Engineer: What is the starting design, and how does it sit? It is a 70-residue minibinder against a methylated-DNA--protein-cysteine methyltransferase from core chlorophytes.

Target: MTIDRPPTAYEERVYTMCSAIPKGRVTTYGDMAKALSPPSCARAVGQAMRRNPFAPKVPCHRVVASDLKLGGFKGSWGTETANVKLKRQMLLEEGVEIEGDLIGRHCVVRAGELQRLVAGKK

Starting binder: SSSEEEDEIFMRFIRVMFEAAKRAKDRGESRRAIRRIFERIARSFYPDEDDDEIYDLLNLAFQYVLRKLQ

Predicted complex (target, then binder):
């Protein structure tokens, strides 16, 4: 219903960049925003990711918050708990190091590296 | 409610999503149609969540379930 329209040009750029994130790695919404041309903001990237019609091709689970935490601790219920469980499971299966709910910093693709990965992909 | 009960709800949600996706793919339904089915299921299991929360869940659940089917 709410996502039946084709992606906008902006959304396509976000999805292309997300697809460049390698298995075993993550990036943040902010790093994606910095890596876009022209640069964007984390909120806009997040909204585009919510409308992603191309799973599993576009690996949205590889995009995390800037604090590198998955969340979902005490007091979290409903979809937040489910989101953390799904994201954790997929990232662990891909070889991302997670200690507690914190993602290992060595797994993070920053904006500059992300730009290079996108350029090499096309 | 208890964390054990939340785990059971989550596992049932995933199982229902997986079975629905498998049936839809067997029928040759489009990815868009499968996503609409997923949305109905998610809203049934998590009826108090707003659209943003449901869509965050759908993207992850869709990612997880379809990876397992391929």
């Amino acid at each position: 219903m709410t996502i039946d329209r084709p992606p906008t040009a902006y959304e396509e750029r976000v999805y292309t960049m997300c697809s460049a994130i390698p298995k075993g790695r993550v990036t943040t919404y902010g790093d994606m925003a910095k890596a876009l041309s022209p640069p964007s903001c984390a909120r806009a990237v997040g909204q585009a990711m919510r409308r992603n019609p191309f799973a599993p091709k576009v690996p949205c689970h590889r995009v995390v918050a800037s604090d590198l935490k998955l969340g979902g601790f005490k007091g979290s219920w409903g979809t937040e708990t489910a989101n953390v469980k799904l994201k954790r499971q997929m990232l662990l299966e891909e070889g991302v190091e997670i200690e507690g709910d914190l993602i290992g910093r060595h797994c993070v693709v920053r904006a500059g590296e992300l730009q290079r990965l996108v350029a090499g992909k096309k | 409610s208890s964390s054990e009960e939340e785990d059971e709800i989550f596992m049932r949600f995933i199982r229902v999503m997986f079975e629905a996706a498998k049936r839809a793919k067997d029928r040759g339904e489009s990815r868009r149609a499968i996503r609409r089915i997923f949305e109905r299921i998610a809203r049934s299991f998590y009826p108090d969540e707003d659209d943003d929360e449901i869509y965050d869940l759908l993207n992850l659940a869709f990612q997880y379930v379809l990876r397992k089917l391929q």

Analyst: All structures and binding changes here are computed, and none is confirmed by measurement. The binder's third helix makes most of the contacts, meeting the target's Arg50, its loop from Ala55 to His61, and its helix bearing Leu86 and Met90. From the binder's first helix, Phe10 and Ile14 also rest on that leucine.

Engineer: The first trial changes the binder's Ile54 to Pro, Asp56 to Lys and Leu60 to Ile. What happens?

Analyst: A large predicted loss, with no reliable placement on the target. All three sit in the third helix, which proline could disrupt. Lysine puts a positive charge where Asp56 pairs with target Arg50, and isoleucine reshapes the contact with target Leu86 and Met90. Any could be responsible.

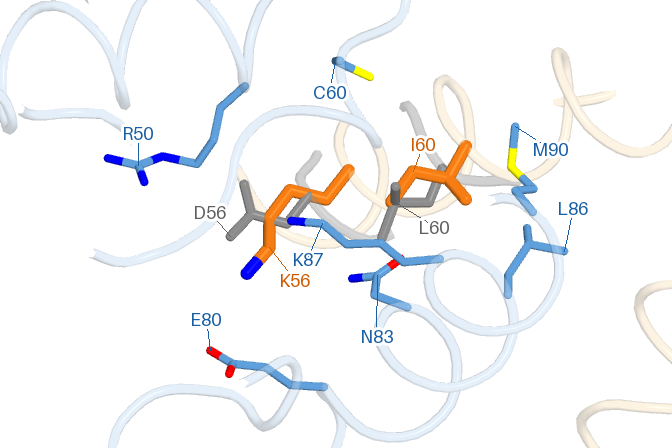
Leu60 to Ile and Asp56 to Lys near target Arg50, Leu86 and Met90, with old side chains gray, new ones orange and target residues blue. Throughout, dashed lines are the polar contacts of just the one model drawn; a bond that most other predictions lack is treated as absent in the text.

Engineer: What about Glu53 to His with Asn59 to Asp?

Analyst: That ranks lower than the start, and its pose is uncertain. Glu53 only grazes the target, but Asn59 hydrogen-bonds to the backbone of target Met49 and Arg50. Aspartate lacks the amide hydrogen donor, which may matter.

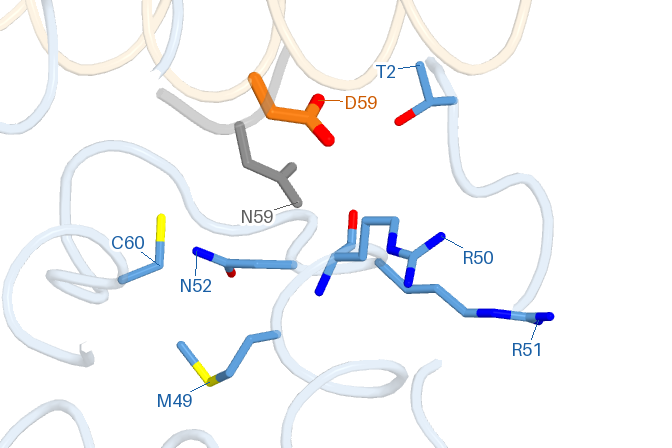
Asn59 to Asp beside target Met49, Arg50 and Asn52.

Engineer: And Asp52 to Ile, Leu57 to Ile and Arg67 to His?

Analyst: The calculation strongly disfavors them and finds no dependable pose. The substitutions remove the charges that pair with target Arg50 and Glu94, and put a beta-branched residue, less suited to a helix, against target Thr79 and Ala82. Their effects cannot be separated.

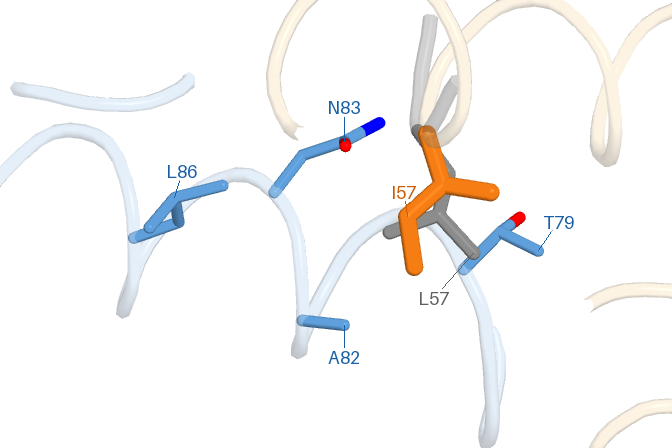
Leu57 to Ile near target Thr79, Ala82 and Asn83.

Engineer: Suppose Leu57 to Gln accompanies Leu60 to Ile.

Analyst: Predicted binding is weaker, with the placement unresolved. Leu57 covers target Ala82, while Leu60 nestles among target His61, Asn83, Leu86, Lys87 and Met90. Added polarity at one site or altered branching at the other could spoil that fit.

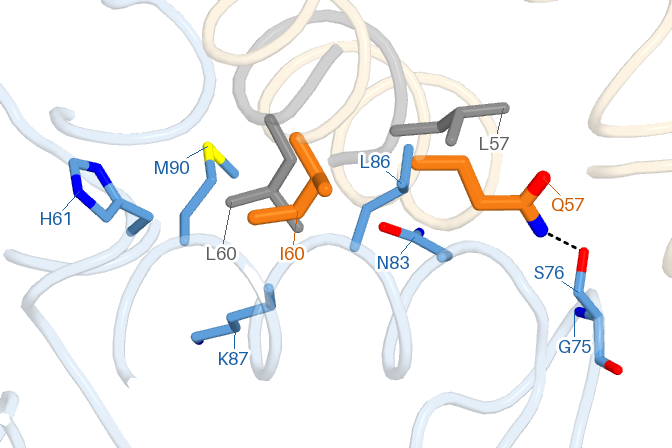
Leu60 to Ile and Leu57 to Gln near target His61, Asn83, Leu86 and Met90.

Engineer: How do Asp56 to Glu and Gln63 to Tyr fare?

Analyst: They rank about level, so the start remains the current lead. Tyr63 lies along target Pro56, Val58, Pro59, His61 and Met90, giving up glutamine's hydrogen bond to the loop backbone. Glu56 leaves target Arg50 for Asn83. A useful ring and a lost salt bridge may be cancelling.

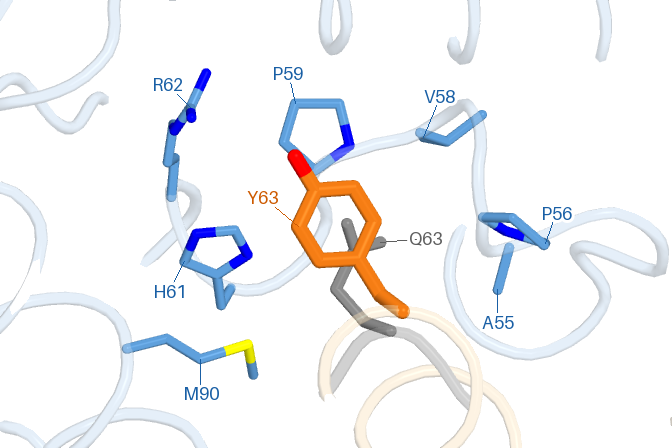
Gln63 to Tyr beside target Pro56, Val58, Pro59 and His61.

Engineer: What comes of Glu53 to Ile and Leu60 to Tyr?

Analyst: The modelled interaction gets much weaker, and no trustworthy pose emerges. Glu53 has little contact to lose, whereas Leu60 is surrounded by target residues. Tyrosine may be too bulky there, though it is not tested alone.

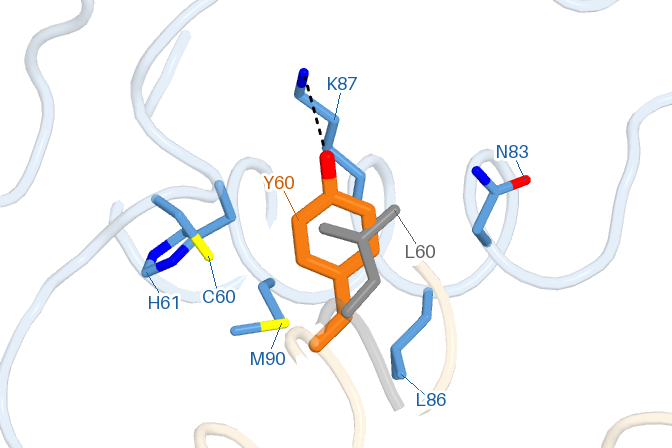
Leu60 to Tyr among target His61, Asn83, Leu86 and Met90.

Engineer: Take Phe10 to Tyr, Asp52 to Gln and Tyr55 to Ser.

Analyst: This trial ranks far lower, without a convincing placement. Phe10 rests on target Ala82, Lys85 and Leu86, where a hydroxyl might be awkward to bury. Glutamine also removes Asp52's charge beside target Arg50, while Tyr55 has only glancing contacts to lose.

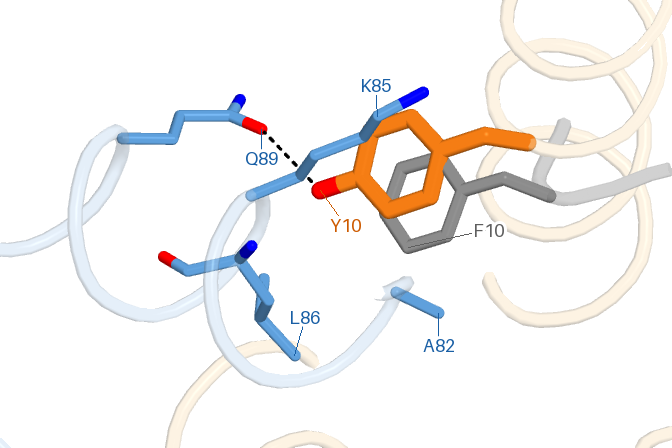
Phe10 to Tyr near target Ala82, Lys85 and Leu86.

Engineer: What of Ile14 to Trp, Arg35 to Gln and Asp56 to Glu?

Analyst: Another large predicted loss, with the pose in doubt. Tryptophan could crowd target Leu86, which Ile14 touches, and the second helix's Arg35 contact with target Ile3 may go. Glu56 also appears in a neutral trial, so suspicion leans toward the other two.

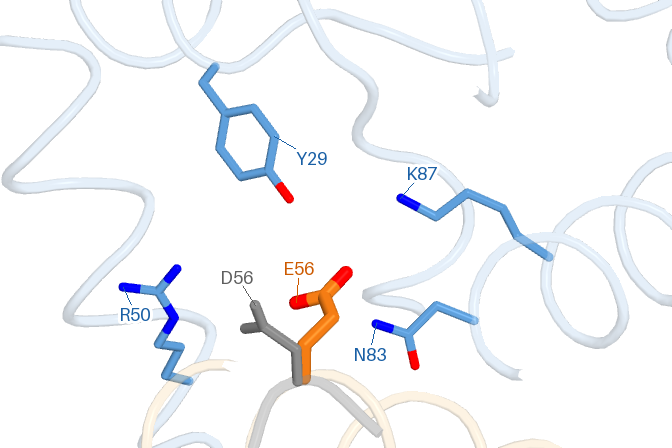
Asp56 to Glu, laid onto the earlier design's pose, near target Arg50, Asn83 and Lys87.

Engineer: And Glu49 to Thr with Leu57 to Pro?

Analyst: The pair is heavily disfavored by the calculation, which cannot place it reliably. Both original residues touch target Thr79, Glu49 from a loop. Proline within the third helix is the likelier problem, since it could distort the backbone that hydrogen-bonds to target Asn83.

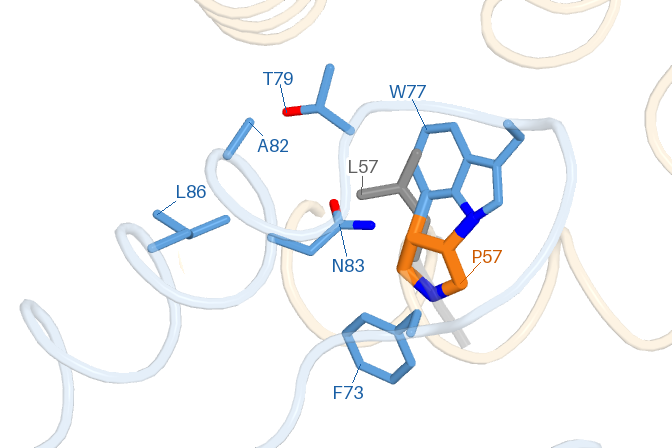
Leu57 to Pro near target Thr79, Ala82 and Asn83.

Engineer: How about Tyr55 to Ala with Gln63 to Tyr?

Analyst: A predicted gain, and this becomes the current lead. The binder's small Ala55 settles against target Arg50, which the tyrosine only brushed. Tyr63 spreads across the target loop from Pro56 to His61 and onto Met90, a largely nonpolar surface that suits a ring. Both may help, even though binder Arg67 loses its bonds to target His61 and Glu94.

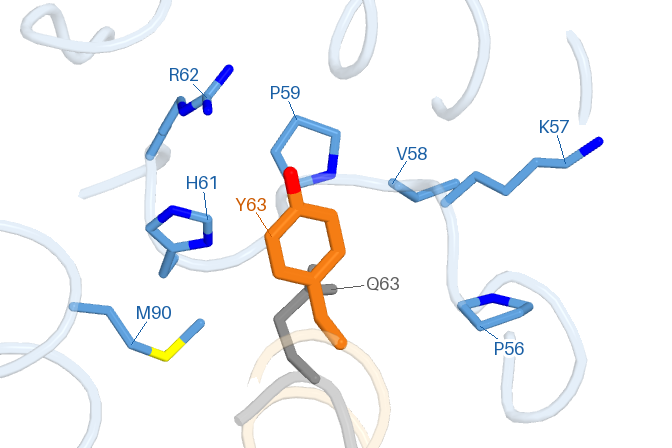
Gln63 to Tyr alongside target Pro56, Lys57, Val58, Pro59 and His61.

Engineer: On that design, what do Lys25 to Leu and Tyr64 to His do?

Analyst: The modelled interaction gets weaker. Position 25, in the first helix, makes no lasting contact either way. His64 keeps tyrosine's contacts with target Leu86, Gln89 and Met90 but loses the packing and hydrogen bond with Glu93, so its shorter reach is a plausible cause.

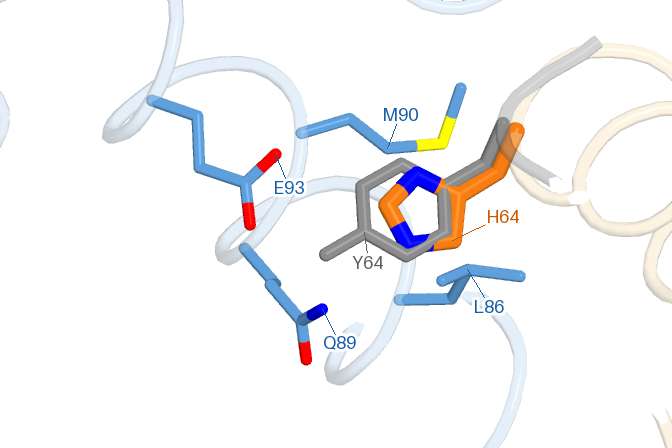
Tyr64 to His near target Leu86, Gln89, Met90 and Glu93.

Engineer: What about Glu49 to Arg, Ala55 to Tyr and Leu57 to Phe?

Analyst: Predicted binding is much weaker, and the pose is unsettled. Arginine reverses a charge that pairs with target Lys74 in the current lead. The two rings add bulk against target Arg50 and against Ala82 and Asn83, where room may be limited.

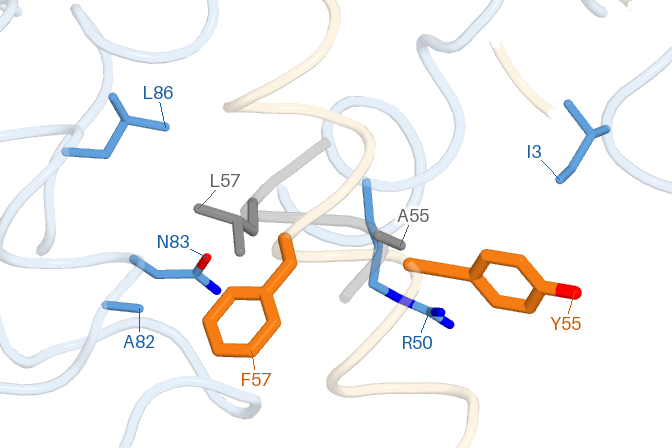
Leu57 to Phe and Ala55 to Tyr near target Arg50, Ala82 and Asn83.

Engineer: Suppose Tyr64 to His comes with Arg67 to Glu.

Analyst: The ranking is essentially unchanged, and the current lead stays. His64 loses the hydrogen bonds to target Gln89 and Glu93, while neither residue at 67 holds a steady contact. Glu67 might offset a cost from histidine, but the contacts do not show how.

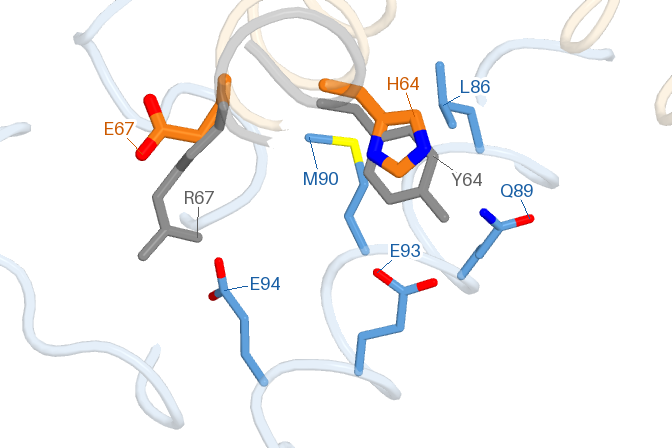
Tyr64 to His and Arg67 to Glu near target Gln89, Met90, Glu93 and Glu94.

Engineer: And Glu6 to Ala with Arg67 to Glu?

Analyst: This is favored by the calculation and becomes the current lead. Glu67 now forms a salt bridge with target Lys57, a charge that arginine would repel. Position 6, in the first helix, only skims the target before and after. The new bridge is an appealing explanation, but alanine may contribute too.

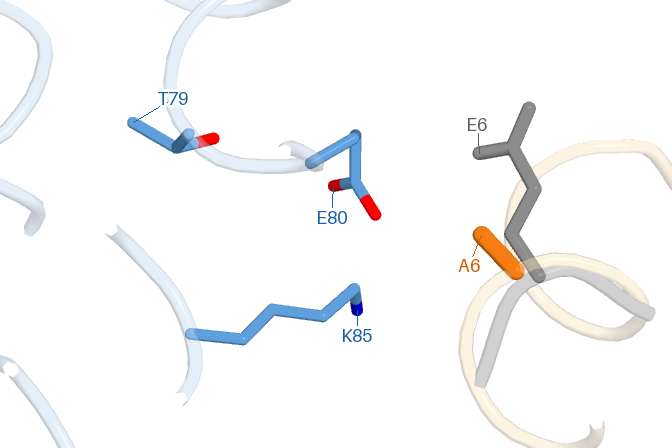
Glu6 to Ala near target Thr79, Glu80 and Lys85.

Engineer: What follows from Asp7 to Lys, Arg31 to Trp and Leu57 to Lys?

Analyst: The design ranks far lower. Lys7 replaces a salt bridge to target Lys85 with a like charge. Trp31 touches target Ala55 but loses arginine's hydrogen bond to the backbone of target Phe54. The binder's Lys57 gives up target Ala82 and scarcely reaches Asn83. The damage is probably shared.

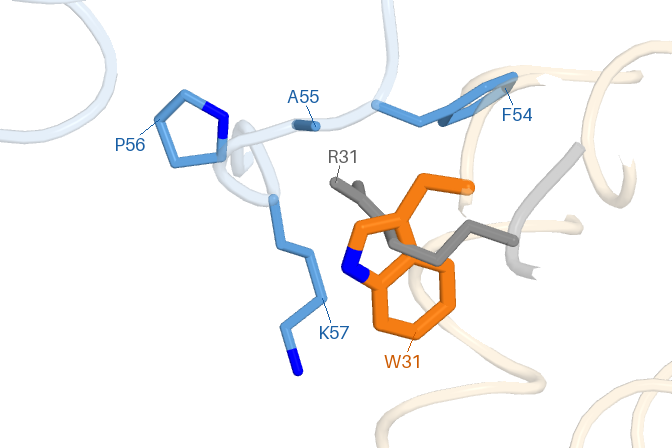
Arg31 to Trp beside target Phe54, Ala55, Pro56 and Lys57.

Engineer: How do Glu49 to Phe, Asp51 to Glu and Leu66 to Met fare?

Analyst: Predicted binding is stronger, and all three carry into the current lead. Glu49 has no steady partner in the preceding design, whereas Phe49 reaches from its loop onto target Ala82. Positions 51 and 66 make no lasting contact before or after. The added nonpolar cover is the likeliest reason, although no trial isolates it.

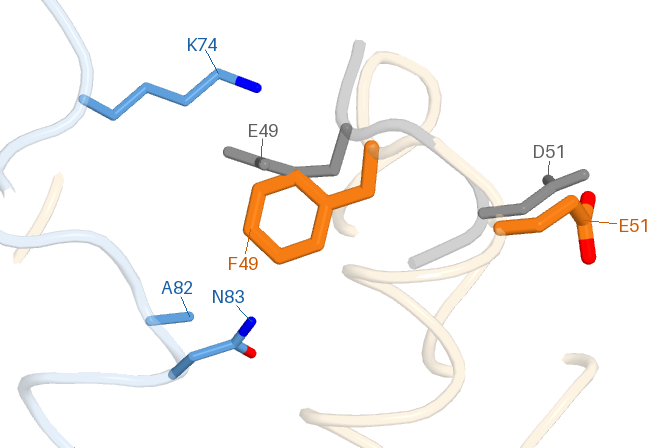
Glu49 to Phe and Asp51 to Glu near target Lys74, Ala82 and Asn83.

Engineer: What about Glu53 to Asp and Tyr64 to Glu?

Analyst: A large predicted loss, with no credible pose. Glu53 now pairs with target Lys74, which the shorter aspartate may struggle to reach. Glu64 removes the ring from target Leu86 and Met90 and could bring a negative charge beside target Glu93.

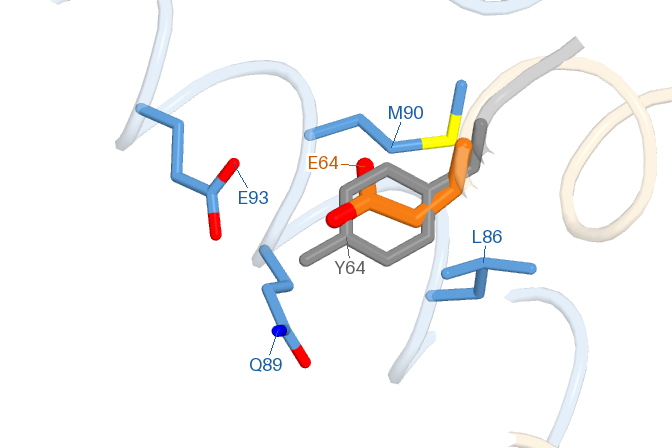
Tyr64 to Glu, laid onto the earlier design's pose, near target Leu86, Met90 and Glu93.

Engineer: And Glu53 to Gln with Tyr64 to His?

Analyst: The calculation disfavors that pair. Gln53 keeps the backbone hydrogen bond to target Asn83 but loses the salt bridge to Lys74, and His64 drops the bonds to target Gln89 and Glu93. Both losses may count.

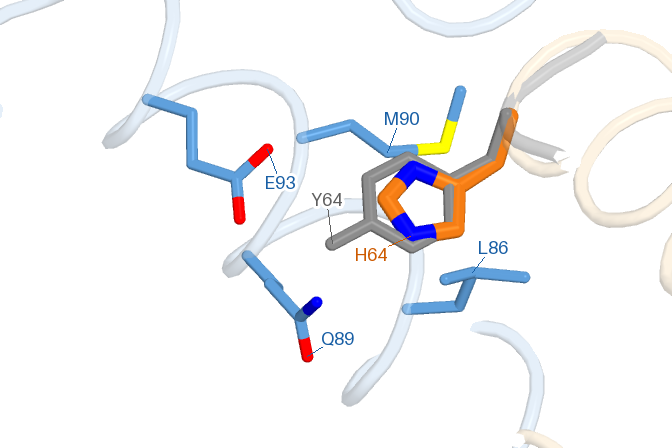
Tyr64 to His beside target Leu86, Gln89, Met90 and Glu93.

Engineer: What happens with Asp52 to Glu and Gln70 to Ser?

Analyst: Predicted binding is about the same, so neither is kept. Glu52 still lies against target Arg50 but without the salt bridge, and the binder's terminal residue only grazes target Lys57 either way. That particular bridge may be dispensable.

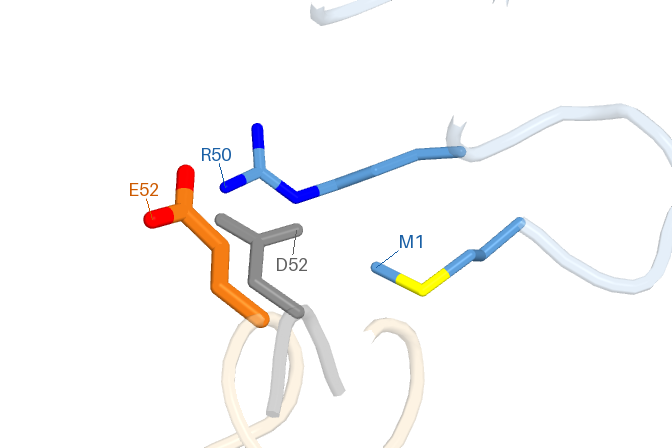
Asp52 to Glu near target Met1 and Arg50.

Engineer: Which design is best overall?

Analyst: The one carrying Glu6 to Ala, Glu49 to Phe, Asp51 to Glu, Tyr55 to Ala, Gln63 to Tyr, Leu66 to Met and Arg67 to Glu. It ranks far higher than the start, with a confidently predicted interface.

Final binder: SSSEEADEIFMRFIRVMFEAAKRAKDRGESRRAIRRIFERIARSFYPDFDEDEIADLLNLAFYYVMEKLQ

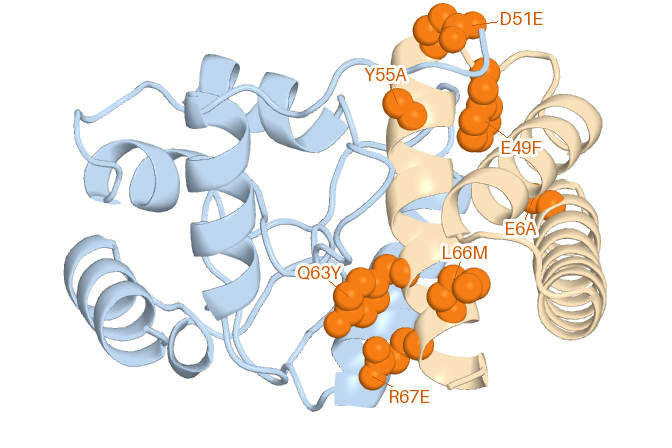
The whole final complex, with the target pale blue, the binder pale orange and side chains that differ from the start as orange spheres.

Engineer: So what does this target want from a binder?

Analyst: The predictions favor nonpolar cover over the target's Ala82, Leu86 and Met90, supplied by the binder's Phe10, Ile14, Phe49, Leu57 and Leu60. They favor tyrosine at 63 along the target loop, tyrosine at 64 reaching target Gln89 and Glu93, a small residue at 55, and Asn59 bonding to the target backbone.

Around that core, the modelled interface matches charges. Binder Asp7 meets target Lys85, Asp52 and Asp56 meet Arg50, Glu53 meets Lys74, Glu67 meets Lys57, and Lys68 meets Glu93.

The predictions argue against proline in the third helix, replacing either central leucine, extra bulk at 14, acid at 64, and positive charges facing the target's lysines or Arg50. Because every trial combines substitutions, each single-position preference remains an inference.